Designing a minibinder against a bacterial four-helix bundle

The target was a four-helix bundle protein from Eubacteriales, possibly a single domain of it: MEYVQDVNDDMLVLESREDYLDNVKHYMNLKVWQKSHQLAINMYKLTNKFPPDERYGMTNQIRRAVASIPTNIAEGHGRNSFGDFKRFISISIGSANEVEYLLLLSKDLGYINQESYEMLSKDLLIVLKMLQALKRAIEAKCNQNRL

The starting binder had 70 residues: MKEDFDAVVQLMDVLAFAPPGSEEKKEAFKEFKEEHPELVDFVIEMLESLKEEADDPEAIQELIEIMKSN

This is the structural model for those sequences.
Amino acid sequence: MEYVQDVNDDMLVLESREDYLDNVKHYMNLKVWQKSHQLAINMYKLTNKFPPDERYGMTNQIRRAVASIPTNIAEGHGRNSFGDFKRFISISIGSANEVEYLLLLSKDLGYINQESYEMLSKDLLIVLKMLQALKRAIEAKCNQNRL
Amino acid sequence: MKEDFDAVVQLMDVLAFAPPGSEEKKEAFKEFKEEHPELVDFVIEMLESLKEEADDPEAIQELIEIMKSN
Repeated sequence: MEYVQDVNDDMLVLESREDYLDNVKHYMNLKVWQKSHQLAINMYKLTNKFPPDERYGMTNQIRRAVASIPTNIAEGHGRNSFGDFKRFISISIGSANEVEYLLLLSKDLGYINQESYEMLSKDLLIVLKMLQALKRAIEAKCNQNRL
Repeated sequence: MKEDFDAVVQLMDVLAFAPPGSEEKKEAFKEFKEEHPELVDFVIEMLESLKEEADDPEAIQELIEIMKSN
């Protein structure tokens, strides 16, 4: 399959991204993805303040876990299969649980204050509940098609 | 098939995000029914399954009735 790459690619990128999202059914339209993406951004900003000694420890670990959440939503959506989507949503849930623990550990080690912990934990809980609800809906669909 | 998957996933996302009984949720289901009448029975069966474990089964029942209306 061949595509034409034109100098006008920059102009296509300058066209509204909102127009692209409206015309292409894309994982970026999902609220669960949008919330998890914002959570990842906030976590990256917060972990910039972690001790330099944690660069290859806590900082790396929590960033990988939180970025995995929207990454797996996107991957599962792109498979266009409810079975595959359920599998990738389950991975996102596991990553959210890992972030939950690492966030608690970061607070108990004194790397983040109570206010930041509570704000990020609340946002994480919203994402986790949305992921769990989405998984239940997919399971309801899959059970109807069993066998 | 690709359109059906994406449409259902978007509806599932609204179901997870929007508050029970909200006008946003009800309008999304009305629009889905109009745009994808061939998927109505499928969505009703999903909602019936979810209602069995729902904290607010009456809110789910309202969505079922929207899908069945007309």

Every structure and binding outcome here was predicted by computation, and none was measured.

The site was largely helical. Along the binder's first helix, Phe5, Val8, Val9, Met12 and Ala16 met a hydrophobic stretch formed by target Leu30, Phe82, Phe85, Met130, Leu134, Ala137 and Ile138, while Asp13 hydrogen-bonded to the target backbone. The binder's third helix lay against target residues from Arg136 to Gln144. Replacements always refer to the binder, and each mutant was built on the running best, initially the starting design.

Due to p.Phe17Ala, the predicted interaction was severely undermined. Phe17, in the first helix, had rested against target Lys31, Lys35 and Met130. Alanine left no reliable binding arrangement, suggesting that this design depended on the ring's nonpolar surface.

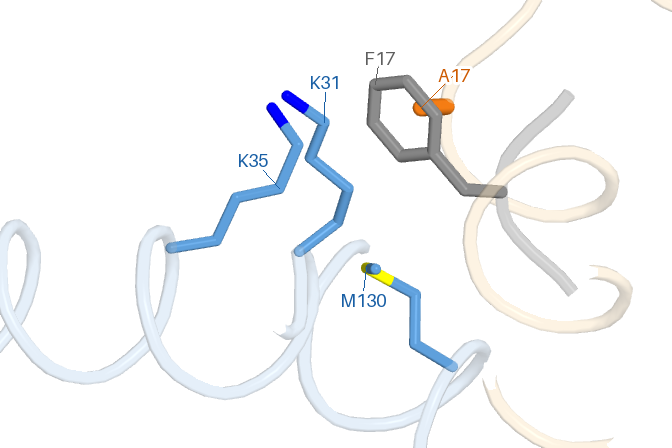
The p.Phe17Ala replacement beside target Lys31, Lys35 and Met130, with the old side chain gray, the new one orange and target residues blue. Throughout, dashed lines are the polar contacts of just the one model drawn; the text goes by what most predictions agree on, which may be fewer bonds.

With p.Ser49Thr, the mutant matched the running best in predicted binding. Serine, in the third helix, had grazed target Ala140. Threonine, a methyl larger, packed against it, but the replacement was not kept.

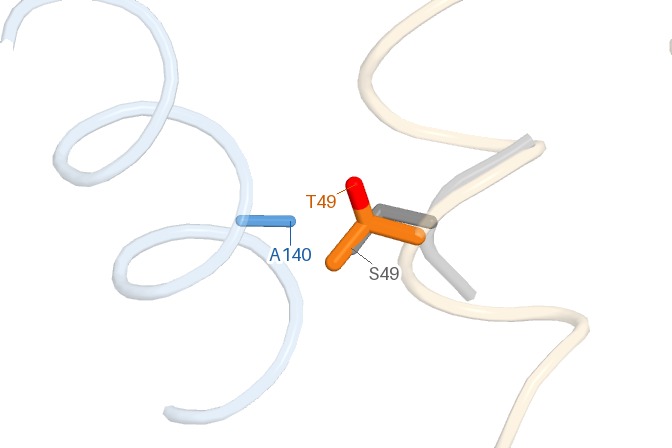
The p.Ser49Thr replacement beside target Ala140.

Swapping in p.Lys2Arg, p.Val9Ile, p.Met12Lys and p.Glu45Asn gave a far weaker predicted binder, with no dependable placement. Met12 had nestled among target Phe82, Leu134, Ala137 and Ile138, where a charge would plausibly be costly. However, the other replacements also altered contacts, with target Asn80, Leu30, Phe85 and Gln144, so the cause was not isolated.

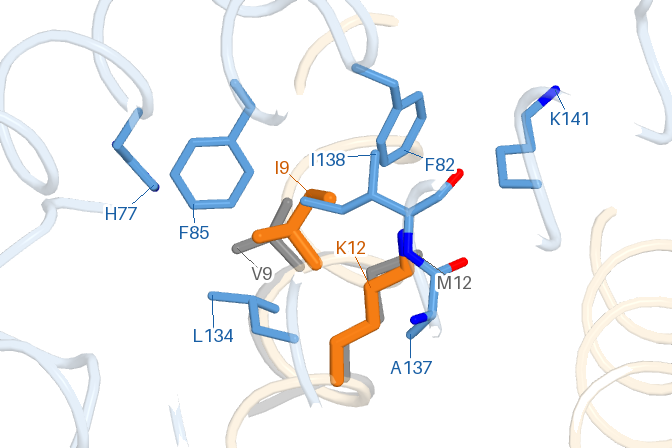
The p.Met12Lys and p.Val9Ile replacements, overlaid on the earlier pose, near target Phe82, Phe85 and Leu134.

Once p.Lys2Ser and p.Ser49Thr were introduced, the modelled interaction strengthened, and both were carried forward. Thr49 again met target Ala140, while Ser2 gave up lysine's contact with target Asn80. Since threonine alone had been neutral, the gain probably required Ser2, although the contacts did not explain why.

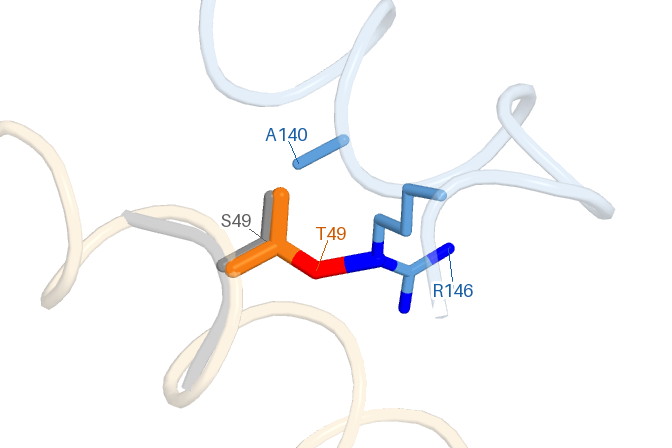
The p.Ser49Thr replacement with target Ala140 and Arg146.

The mutant carrying p.Asp13Tyr and p.Glu45Asp was predicted to bind far less tightly than the running best, and found no convincing pose. Asp13 had accepted hydrogen bonds from the backbone of target Lys31 and Val32, a geometry that bulky tyrosine could hardly copy. Shortening Glu45 may also have broken its salt bridge, in this background, to target Arg146.

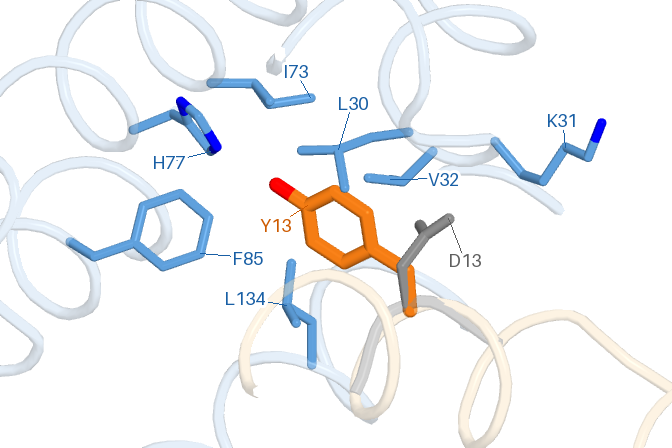
The p.Asp13Tyr replacement, overlaid on the earlier pose, near target Leu30, Lys31 and Val32.

The pair p.Ala16Gln and p.Phe17Gln made a much worse binder in the prediction, without a trustworthy complex. Ala16 had fitted against target Met130 and Ala133, and Phe17 against Lys31 and Met130. Polar amides probably suited this nonpolar patch poorly.

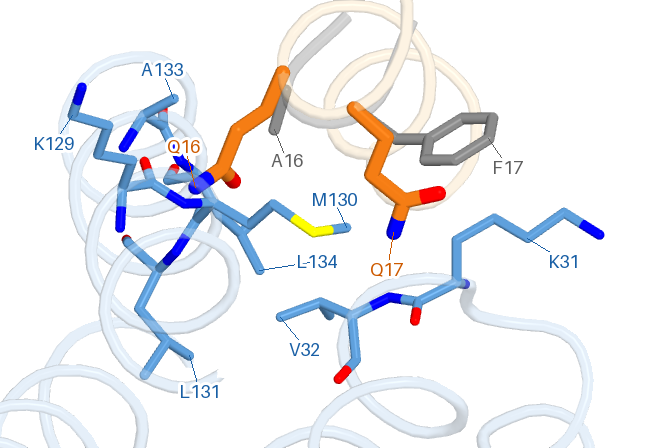
The p.Ala16Gln and p.Phe17Gln replacements, overlaid on the earlier pose, near target Lys31, Met130 and Ala133.

With p.Ala18Leu, the computed interaction was reinforced, and this mutant became the running best. Neither residue, in the loop after the first helix, touched the target consistently. Leucine may have steadied the binder itself, but the contacts offered no explanation.

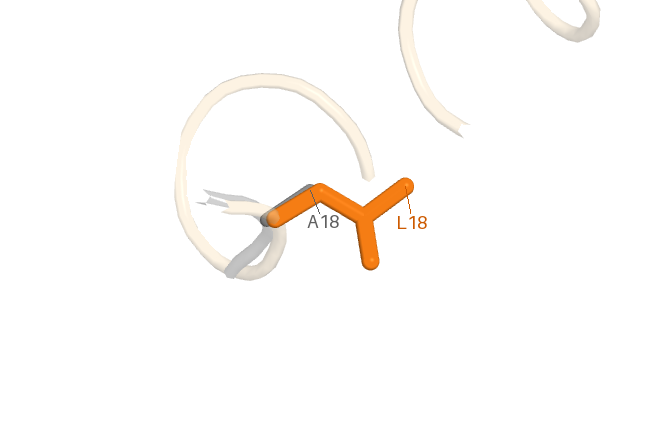
The p.Ala18Leu replacement, with no target residue close enough to draw.

The set p.Phe5Leu, p.Asp6Gln, p.Val9Ile and p.Leu50Tyr fell far below the running best in predicted binding, leaving the placement uncertain. Phe5 had spanned target His77, Asn80, Ser81, Phe82 and Phe85, which smaller leucine might not cover. Crowding by Ile9 near target Leu30, or by Tyr50 near Ala137, was also possible, as was disturbance of Asp6's contact with His26.

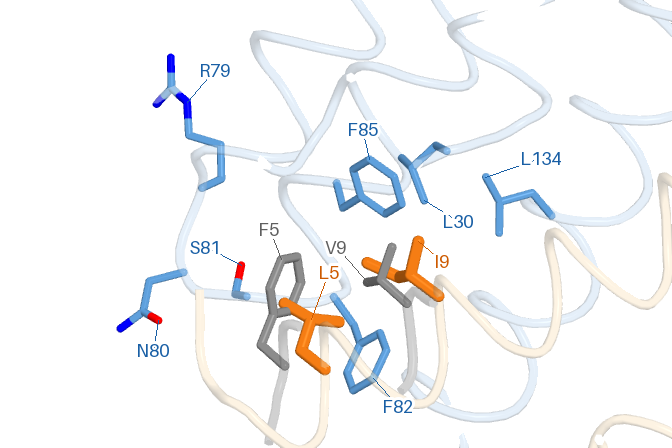
The p.Phe5Leu and p.Val9Ile replacements near target Leu30, Phe82 and Phe85.

Swapping in p.Gln10Ile produced a weaker predicted binder. Gln10, in the first helix, had hydrogen-bonded to the backbone of target His26. Isoleucine could not do so and only brushed target Leu30, so this position seemed to prefer a polar group.

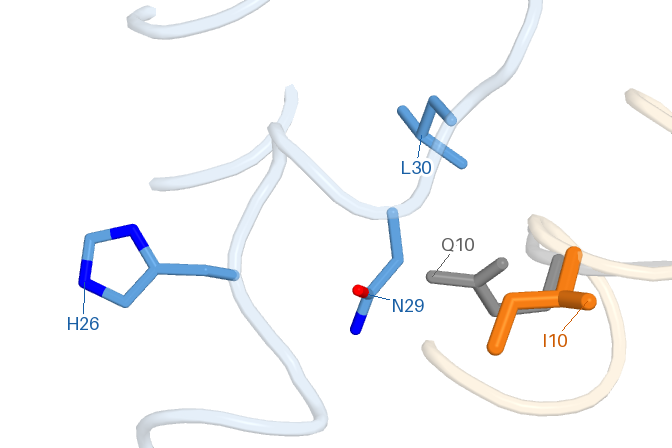
The p.Gln10Ile replacement with target His26, Asn29 and Leu30.

Once p.Asp13Glu, p.Phe17Ala, p.Glu45Arg and p.Leu50Ile were introduced, the modelled interaction weakened sharply and no credible pose remained. Ala17 had already been damaging alone. Lengthening Asp13 might additionally have misaligned its backbone hydrogen bonds, while the other replacements altered contacts with target Gln144 and around Ala137.

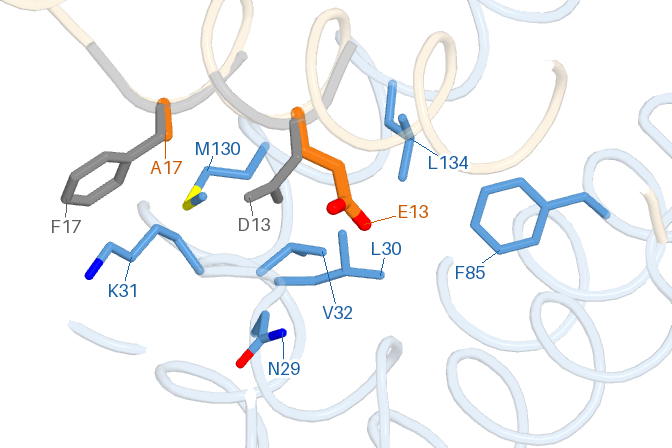
The p.Asp13Glu and p.Phe17Ala replacements, overlaid on the earlier pose, near target Lys31, Val32 and Met130.

The p.Phe42Glu mutant was predicted to bind far more tightly than the running best, and replaced it. Phe42, in the third helix, had simply leaned on target Lys141. Glutamate kept that contact and added a salt bridge, while binder Met46 gained packing against target Ala140 and Lys141. An acid apparently complemented the lysine better than a ring.

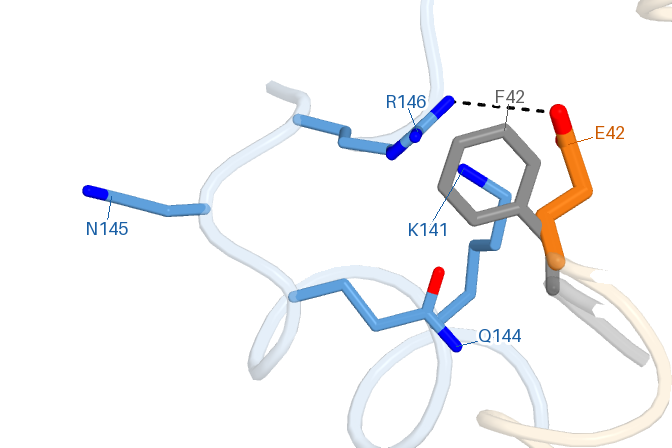
The p.Phe42Glu replacement with target Lys141, Gln144, Asn145 and Arg146.

Together, p.Phe5Ile, p.Asp6His, p.Val9Ala and p.Met46Ser made a far poorer predicted binder, with no reliable docking. Smaller side chains at 5, 9 and 46 probably stripped packing from around target Phe85 and Ala140, and Asp6's hydrogen bond to target His77 was also at stake. Their separate effects remained unknown.

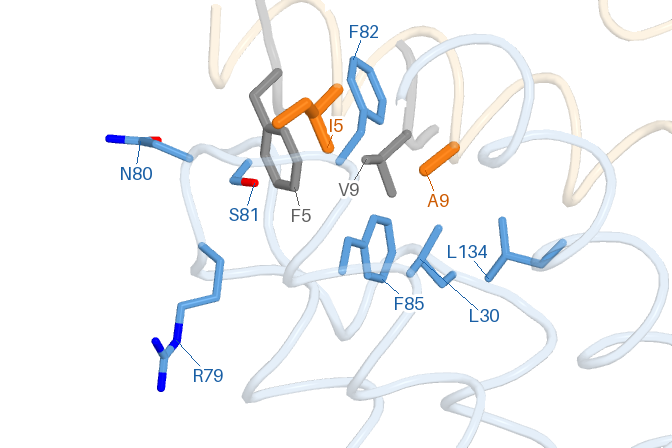
The p.Phe5Ile and p.Val9Ala replacements near target Leu30, Phe82 and Phe85.

Due to p.Met1Ser, p.Asp6Ser, p.Val8Leu and p.Phe17Ala, the predicted interaction was reinforced, and all were carried forward. Ser1 lost a faint contact with target Asn80, Ser6 met Lys25 in place of His26 and His77, and Leu8 stayed on Phe82. Ala17 touched only target Lys31, but that lysine now also packed against binder Leu18 and formed a salt bridge with binder Glu24. Binder Ala16 took over from Met12 against target Leu134. These rearrangements may explain why the previously harmful alanine was tolerated, though no single replacement could be credited.

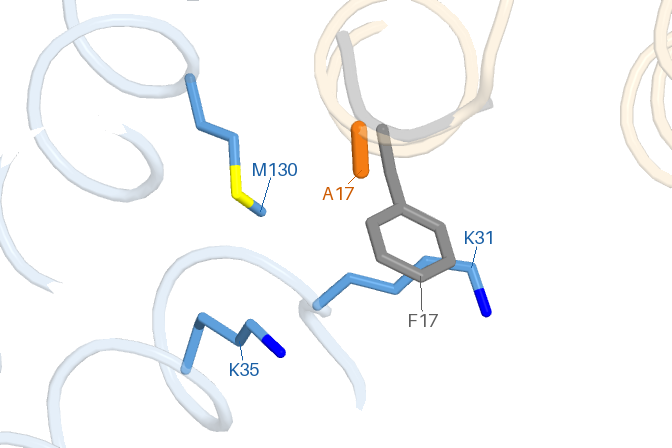
The p.Phe17Ala replacement with target Lys31, Lys35 and Met130.

With p.Leu8Met and p.Gln10Glu, the mutant equalled the running best in predicted binding and was not kept. Met8 preserved nonpolar contact with target Phe82 and also reached Lys141. Gln10 by now only skimmed target Asn29 and Leu30, and the similarly polar glutamate did likewise, also brushing Lys25.

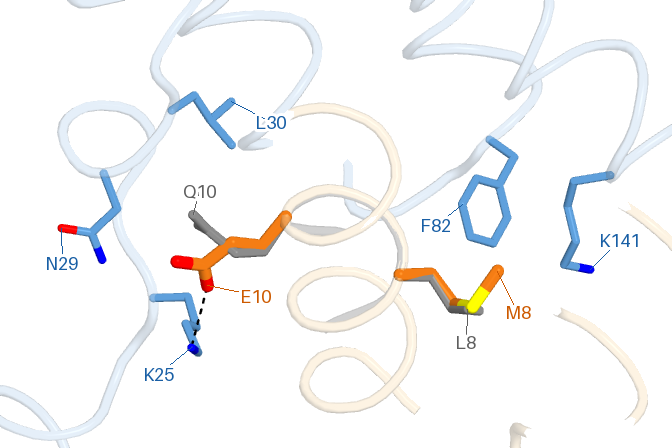
The p.Leu8Met and p.Gln10Glu replacements near target Asn29, Leu30, Phe82 and Lys141.

Swapping in p.Glu42Asp left predicted binding about the same, and glutamate stayed. The shorter acid hardly reached target Lys141, losing the salt bridge and a backbone hydrogen bond with Gln144. The earlier gain therefore may have come from nearby negative charge, or from removing phenylalanine, more than from the bridge itself.

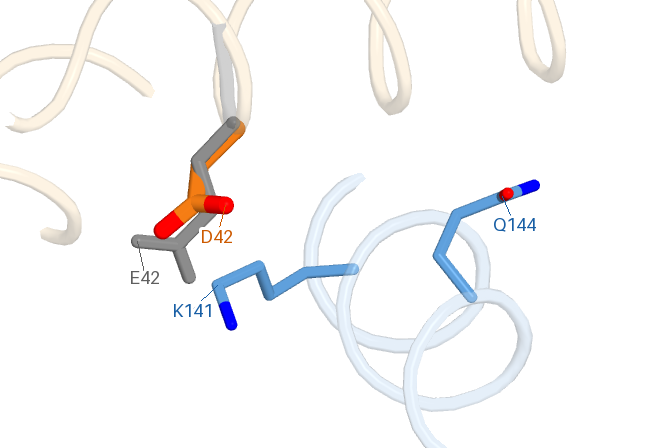
The p.Glu42Asp replacement with target Lys141 and Gln144.

Once p.Ala17Tyr was introduced, the modelled binding persisted essentially unaltered, and alanine was retained. The ring restored packing against target Lys35 and Met130, but binder Leu18 and Glu24 lost their hold on target Lys31. The two arrangements appeared to be comparable alternatives.

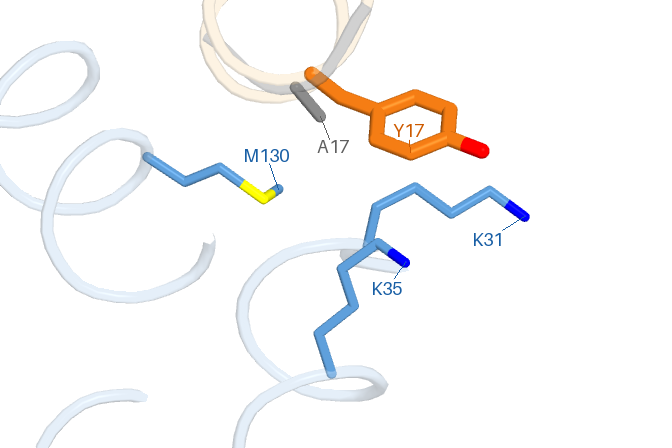
The p.Ala17Tyr replacement with target Lys31, Lys35 and Met130.

The p.Ser6Asp mutant was expected to bind about as tightly as the running best, and was not adopted. Aspartate traded serine's contact with target Lys25 for the original hydrogen bond to His77. Either small polar residue seemed adequate.

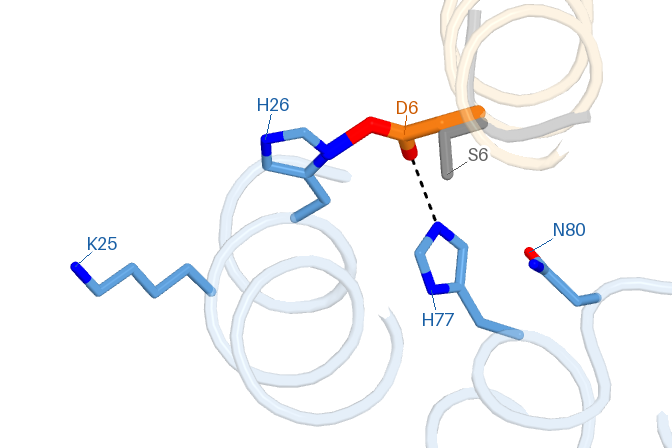
The p.Ser6Asp replacement with target Lys25, His26, His77 and Asn80.

The combination p.Ser2Tyr, p.Met12Phe, p.Asp13Ser and p.Leu15Ile was a much worse binder in the prediction. Tyr2 packed against target Asn80, and position 15 remained out of contact. Rigid Phe12 kept target Ala137 but lost Phe82, Ile138 and Lys141, while Ser13 lost the backbone hydrogen bonds. Binder Leu18 and Glu24 also released target Lys31. Positions 12 and 13 were the likeliest causes, though neither was tested alone.

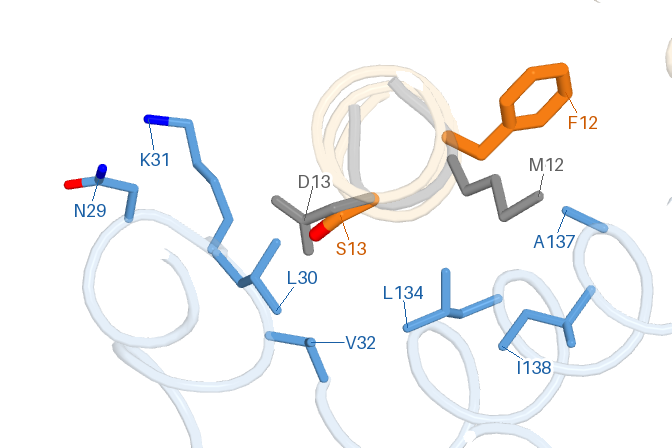
The p.Met12Phe and p.Asp13Ser replacements near target Lys31, Val32, Ala137 and Ile138.

The best design overall carried p.Met1Ser, p.Lys2Ser, p.Asp6Ser, p.Val8Leu, p.Phe17Ala, p.Ala18Leu, p.Phe42Glu and p.Ser49Thr. It had a confidently modelled interface and was predicted to bind far better than the start: SSEDFSALVQLMDVLAALPPGSEEKKEAFKEFKEEHPELVDEVIEMLETLKEEADDPEAIQELIEIMKSN

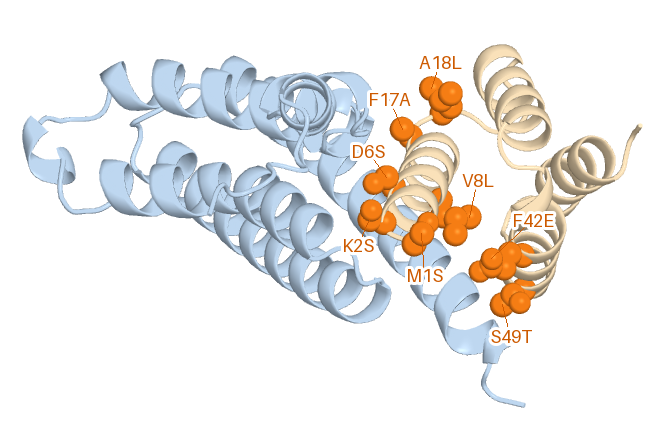
The whole final complex, with the target pale blue, the binder pale orange and side chains differing from the start as orange spheres.

For this target, the predictions favored a first helix with aromatic Phe5 and compact Val9 against target Phe85, an aliphatic residue at 8 against Phe82, flexible Met12 beside Ile138, and small Ala16 by Met130. They favored the short acid Asp13 facing the backbone of target Lys31 and Val32. Every mutant altering 5, 9, 12, 13 or 16 fared badly, although each also carried other replacements.

On the third helix, the predictions favored an acid at binder position 42 near target Lys141, with nonpolar Met46 and Leu50 covering target Ala137 and Ala140. Around target Lys31, either an aromatic residue at binder 17 or alanine supported by Leu18 and Glu24 served. Binder positions 6 and 10 suited polar residues. The changes to avoid were charge or rigid bulk at 12, reshaping Asp13, isoleucine at 10, and removing the ring at 17 without compensating contacts.